Engineer: The target is a TfoX/Sxy family protein from Bacteroidota: MAYDELLADRIRHILKSRHVVFTEKKMMGGIGFMVDDKLCIGIFRNELMCRVHPEKMPDYLERTGARQMMHGKRQMKGYLNIADEGFDMDSDLEFWVQACLLFNPLAKSSKKKK

The starting antibody Fv is: VH: EVQLVQSGAEVKKPGESLKISCKGSGYTFTNYWIHWVRQAPGQRLEWMGSISTRDGEPAYNQKFKDRFVFSLDTSVSTAYLQISSLKAEDTAVYYCARQDQLAIAYWGQGTTVTVSS VL: DIQMTQSPSSVSASVGDRVTITCSASQGIGNYLNWYQQKPGKAPKLLIYHASVLQSGVPSRFSGSGSGTDFTLTISSLQPEDFATYYCQYDYSSSRTFGGGTKLEIK

In silico complex, binder last:
């Protein structure tokens, strides 16, 4: 199994409840939920991948299960990994989805833009 | 610019039906949910429900599960509200509005519906 | 169902005044609270979303605060064009509920 399918269903439910149109892109070991053609929130194996306001990272990193996302030894500003204890409660998962949605309008696309 | 343009005012008698259109422009129509909100004269705004423009799935406020039908024609970027068996209490302004990622942000101009004998 | 209660139901104030409008939810709603302005004969206009975030193009004299059950819209220096009715709105899931409105009249 490449990623947690039950977590994906929980995310789908929240995004639909928030009236958010999204698409899904499968990736190696994971899945990305794309909003406005930009990565919003994702799953890698059994963890969340969150794209959030870089200015709010210090506060977010204090939450249970939250860790700075790394690419090798480099910190990816505005990206978090959330371990399962950080989203086990539905209210915690809803918090992370909302944090990602707050940043998404400001996010830059990783794909080419017109 | 993002615009929602609704069909014109309707004057109807009880028992008749009507269909309000809401045409979106200035954005990709299938990327955003459409909401329907009504406002009876002198009353608060009342959320009637929404429809996903990607798959056409409606979600109704329980109060509006009867006689009110949401639909789409994505080929012309248009959402519809159909009201059947009109009653005098259906007299209101009906708004369509577009969901942003975070809120209902863009509103149509409203369609005034008057139901009287 | 979540109920939204606004107060006051109406307020009269002078240009330049600081005006505060409150909204209470019947249970905790986090920050899923928006504020709208509606002028007579016009569609609502989004002012504030996520309790405190100012919508693009809205004057900075508008601000929102609160979380959980108690929320406040503040106009720091009232202008003549601010005559309107103001609505709070809970905006999560299939239970979207507007408050009863606060009519702001300018003396």

How does it sit?

Analyst: Numbering runs sequentially along each chain. Target H19, in a loop, is surrounded by VH W33, H35, S50 and Q99 and by VL R96. The neighbouring target R18 meets VL Y32, D91 and Y92, while VH L102 rests against target L101 and L102 on a helix. The structures are computed and the outcomes are predicted from those computational models, with nothing measured.

Engineer: What does VH Y32->K do in the first round?

Analyst: It ranks higher than the start and becomes the current lead. The tyrosine only grazes target V21 and D36, whereas lysine forms a salt bridge with D36. That charge pairing probably outweighs the contacts VH Q101 loses with target V35 and N104.

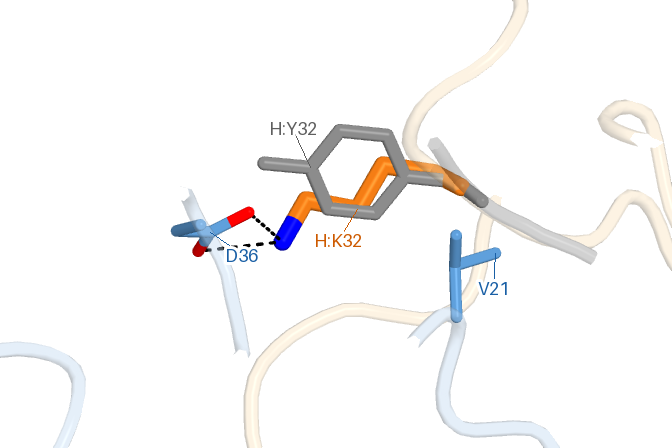
VH Y32->K near target V21 and D36, with the old side chain gray, the new one orange and target residues blue. In every panel, a dashed line is a polar contact in that particular model; the text counts only contacts that most of the models share.

Engineer: And VL Y92->Q?

Analyst: This ranks lower than the current lead and is dropped. Tyrosine lies against target R18 and E94 and hydrogen-bonds to E94. With glutamine, no reliable pose emerges. It can still make hydrogen bonds, so the missing ring may be the problem.

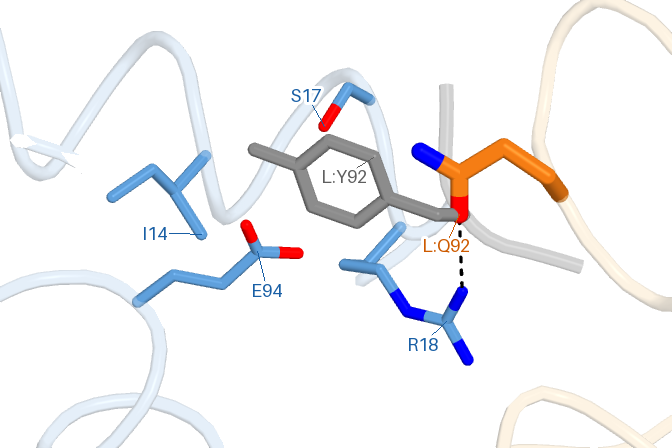
VL Y92->Q with target I14, S17, R18 and E94.

Engineer: How does VL R96->Y compare?

Analyst: The ranking is about level, so arginine stays. Arginine hydrogen-bonds to target H19 and the backbone of target S17. Tyrosine gives up the S17 bond but both bonds to and presses against H19, while VH Q101 gains contacts. A positive charge seems dispensable here.

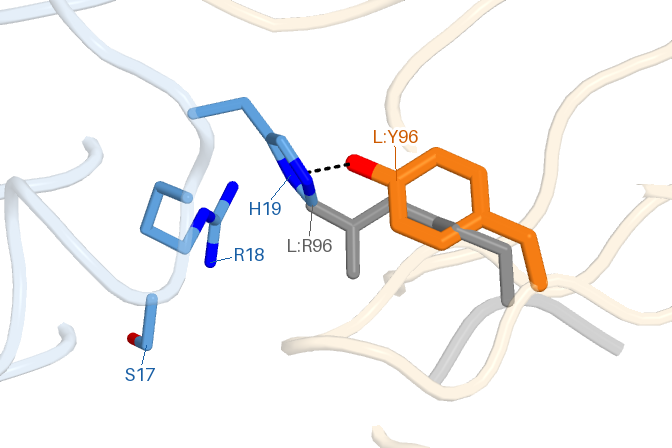
VL R96->Y with target S17, R18 and H19.

Engineer: What about VL S93->Y?

Analyst: Computed binding is essentially unchanged, and serine is kept. In this comparison, both residues merely brush target S17 and H19, so the ring finds little to do. New hydrogen bonds from VH Q101 to target D36 and N104 bring no net benefit.

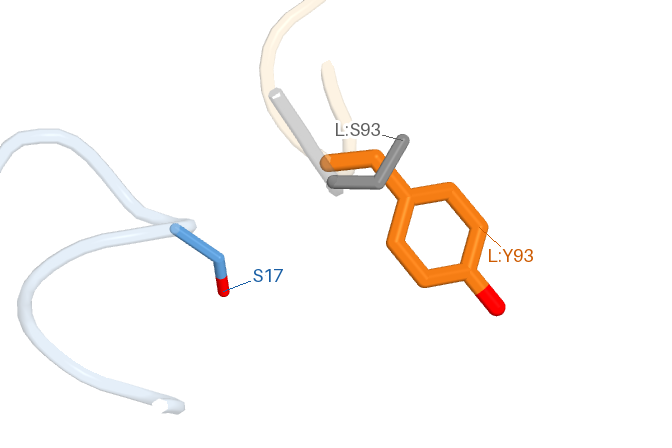
VL S93->Y beside target S17.

Engineer: What happens with VH Q101->V?

Analyst: Computed binding goes up, making this the current lead. Glutamine leans on target P105, whereas valine settles against target V35 and L101, a nonpolar patch that plausibly suits a compact hydrophobic group. Elsewhere, VL D91 gains a salt bridge with target R18, though the positive VL R96 also comes close to that arginine.

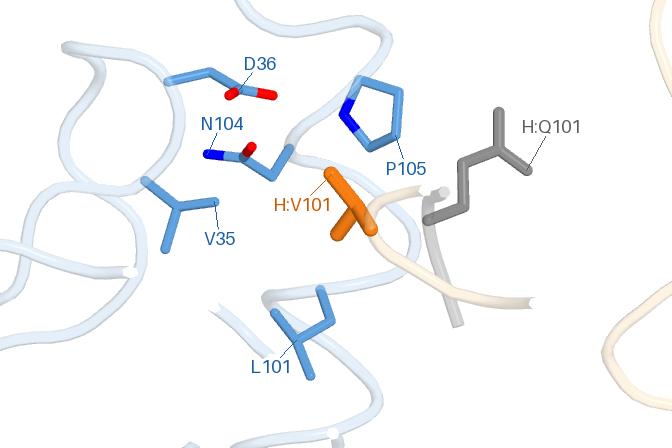
VH Q101->V with target V35, D36, L101, N104 and P105.

Engineer: And next door, VH L102->K?

Analyst: It ranks far lower and is discarded. The binder's leucine nestles against target L101 and L102, while the lysine variant cannot be placed with confidence. Putting a charge against those hydrophobic side chains is likely costly.

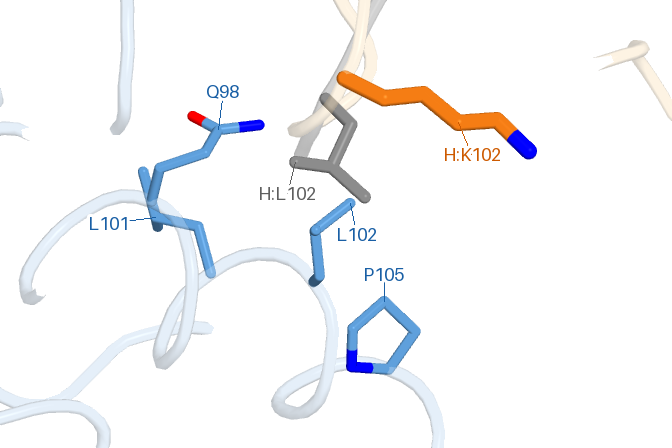
VH L102->K with target Q98, L101, L102 and P105.

Engineer: How does VH W33->R fare?

Analyst: Computed binding goes down sharply, so tryptophan stays. Its broad ring lies against target K16 and H19. Arginine yields no dependable pose, perhaps because it removes that surface and brings a positive charge near K16.

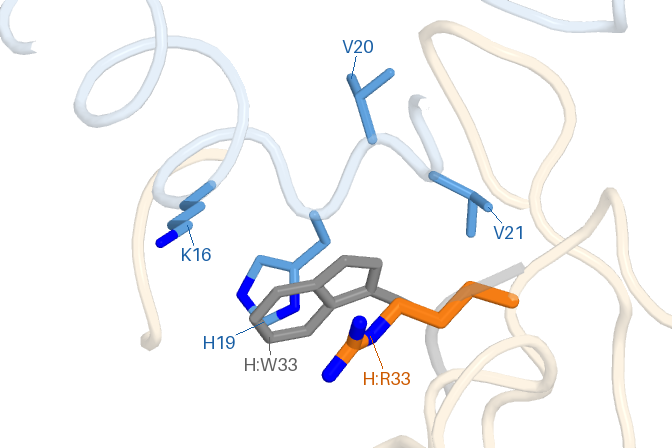
VH W33->R with target K16, H19, V20 and V21.

Engineer: What does the round with VL Y32->L show?

Analyst: It ranks below the current lead, which stands. Tyrosine covers target R18 and Q98, and leucine hardly reaches either. Hydrogen bonds from VL H50 to target Q98 and from the VL D91 backbone to target R18 also disappear, despite gains elsewhere. Hydrophobic character alone appears insufficient.

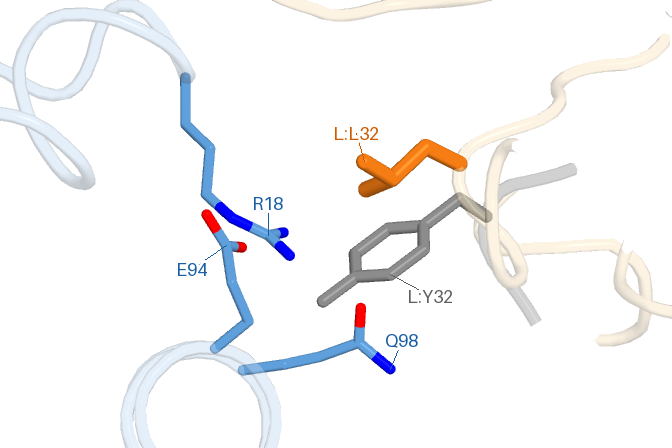
VL Y32->L with target R18, E94 and Q98.

Engineer: What about VH S50->T together with VH Q99->W?

Analyst: The pair ranks lower, and neither is kept. Serine's hydrogen bond to target H19 becomes a simple packing contact with threonine. Glutamine rests on H19, but tryptophan only skims target R18, H19 and V20. The VL D91 salt bridge also goes. Extra bulk may fit poorly around H19, but the two mutations' effects cannot be separated.

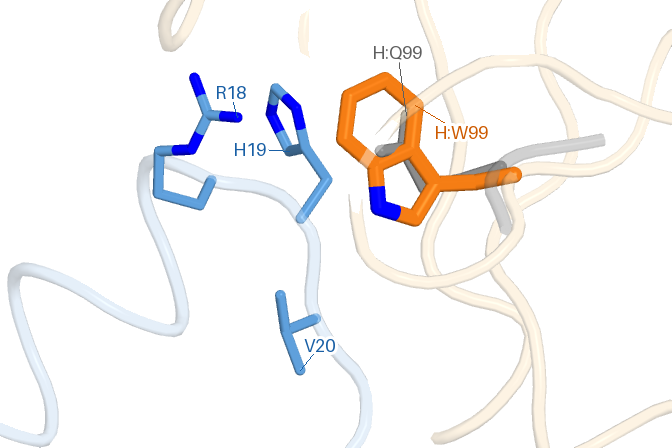
VH Q99->W with target R18, H19 and V20.

Engineer: And VH L102->S?

Analyst: The drop in computed binding is large, so leucine remains. Serine makes a backbone hydrogen bond to target R18 but loses the packing on target L101 and L102. Salt bridges from VH E57 to target K16 and from VL D91 to target R18 vanish too. Together with the lysine result, this suggests the position needs a substantial nonpolar side chain.

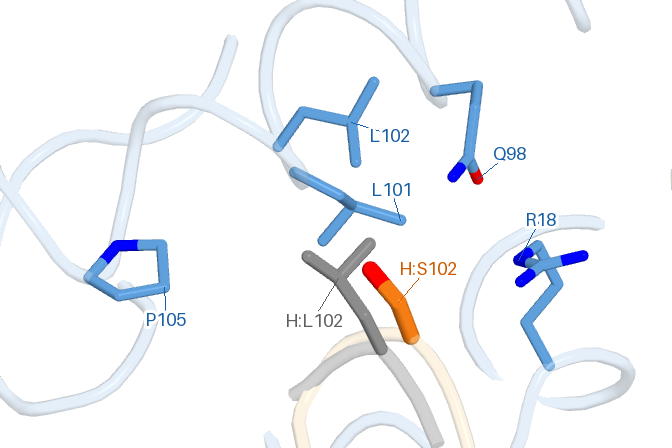
VH L102->S with target R18, Q98, L101, L102 and P105.

Engineer: What comes of VL D91->L?

Analyst: Computed binding goes down, and aspartate is retained. It engages target R18 through a salt bridge and a backbone hydrogen bond, while leucine holds no lasting contact with the target. Losing the charge partner is a likely cause, and VH contacts with target K16 go as well.

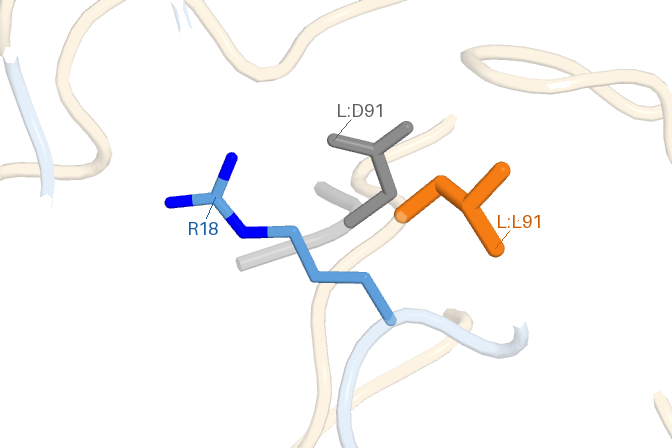
VL D91->L beside target R18.

Engineer: How about VL Y49->F, in the framework?

Analyst: That ranks lower and is set aside. Both rings just graze target L102, so the local contacts do not explain the result. Elsewhere, VL Y32 loses its packing on target Q98, and VL Y92 on target E94, hinting at an indirect effect of removing the hydroxyl.

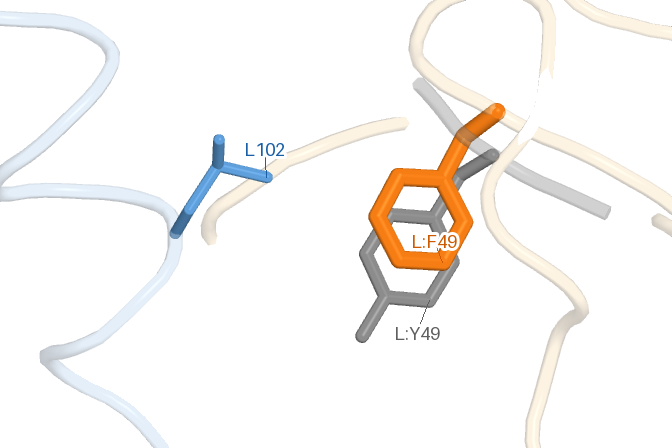
VL Y49->F beside target L102.

Engineer: And VL Y32->K?

Analyst: The current lead stays, as this ranks lower. Tyrosine's packing on target R18 and Q98 gives way to glancing contact with target R18 and E94, without a salt bridge. Some VH contacts are gained and others lost. Since leucine also falls short, the flat ring is probably what suits this spot.

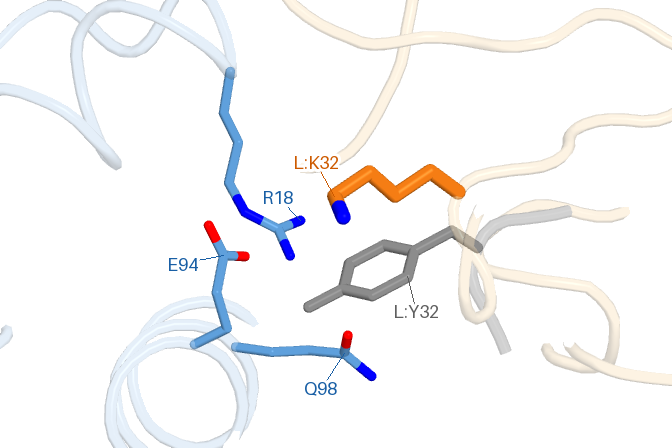
VL Y32->K with target R18, E94 and Q98.

Engineer: What does VH N31->Y do?

Analyst: It ranks higher and takes over as the current lead. Asparagine scarcely meets target V21, while tyrosine reaches target D36 and D37, lying against both and hydrogen-bonding to D37. A long ring tipped with a hydroxyl seems well matched to this acidic loop. VH W33 and R54 also gain packing on target V20 and V21, respectively.

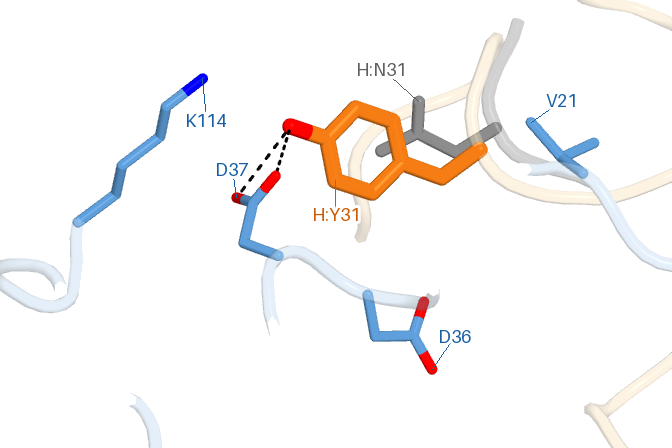
VH N31->Y with target V21, D36, D37 and K114.

Engineer: What about VH S50->A combined with VL S95->P?

Analyst: Computed binding goes up, and both mutations enter the current lead. Alanine gives up serine's hydrogen bond to target H19, and VL position 95 has no consistent target contact before or after. However, VH W47 now meets H19, and VL R96 bonds to the backbone of target R18. Alanine might make room, or proline might stiffen its loop, but neither can be credited alone.

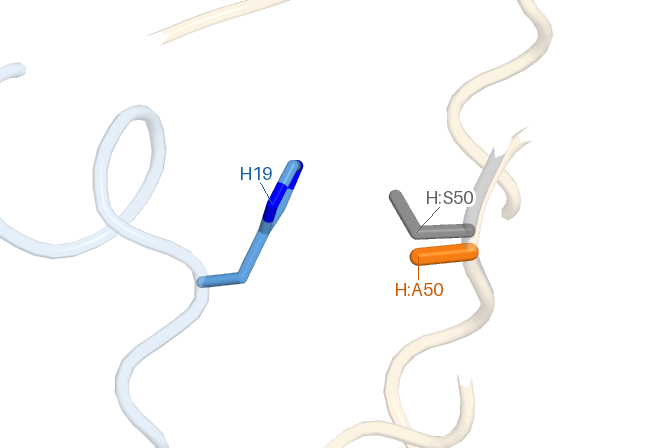
VH S50->A beside target H19.

Engineer: And VH Y31->L with VL Y92->E?

Analyst: Together they rank far lower, and both tyrosines stay. Leucine abandons target D36 and D37 and only brushes target V21. Glutamate replaces the packing on target R18 and E94, and the hydrogen bond to E94, with a negative charge near that acidic residue. Either mutation could hurt, and their shares are unknown.

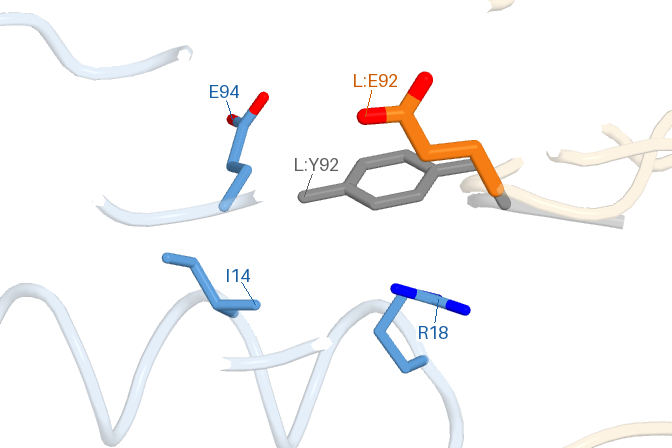
VL Y92->E with target I14, R18 and E94.

Engineer: Which design comes out best overall?

Analyst: The one carrying VH N31->Y, Y32->K, S50->A and Q101->V, plus VL S95->P. It ranks far higher than the start, with a confidently predicted interface.

Its sequence is: VH: EVQLVQSGAEVKKPGESLKISCKGSGYTFTYKWIHWVRQAPGQRLEWMGAISTRDGEPAYNQKFKDRFVFSLDTSVSTAYLQISSLKAEDTAVYYCARQDVLAIAYWGQGTTVTVSS VL: DIQMTQSPSSVSASVGDRVTITCSASQGIGNYLNWYQQKPGKAPKLLIYHASVLQSGVPSRFSGSGSGTDFTLTISSLQPEDFATYYCQYDYSSPRTFGGGTKLEIK

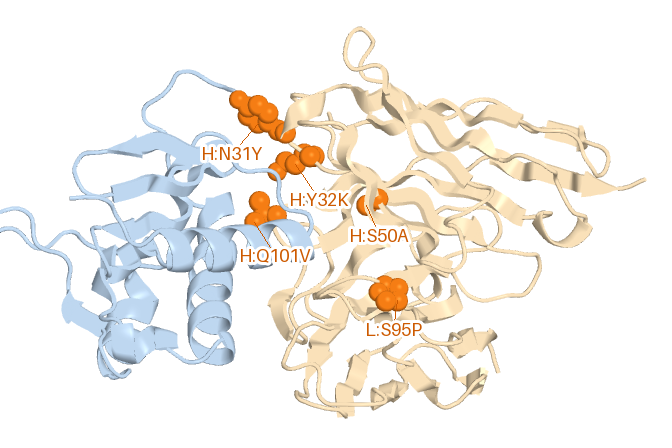
The whole final complex, with the target pale blue, the binder pale orange and side chains that differ from the start as orange spheres.

Engineer: So what does this target want from a binder?

Analyst: The predictions favor enclosing target H19 with rings, notably VH W33 alongside H35 and W47. They favor tyrosines at VL 32 and 92 against target R18, Q98 and E94, and nonpolar side chains at VH 101 and 102 against the leucines of the target helix. The loop at target D36 and D37 suits lysine at VH 32 and tyrosine at VH 31. Aspartate is preferred to leucine at VL 91, although its salt bridge is absent from the final model.

They argue against charged or small polar residues at VH 102, arginine at VH 33, and swapping the contacting tyrosines for nonaromatic residues or VL Y49 for phenylalanine. Added bulk around target H19 and an acid beside target E94 also look unfavorable, though that evidence comes only from paired mutations.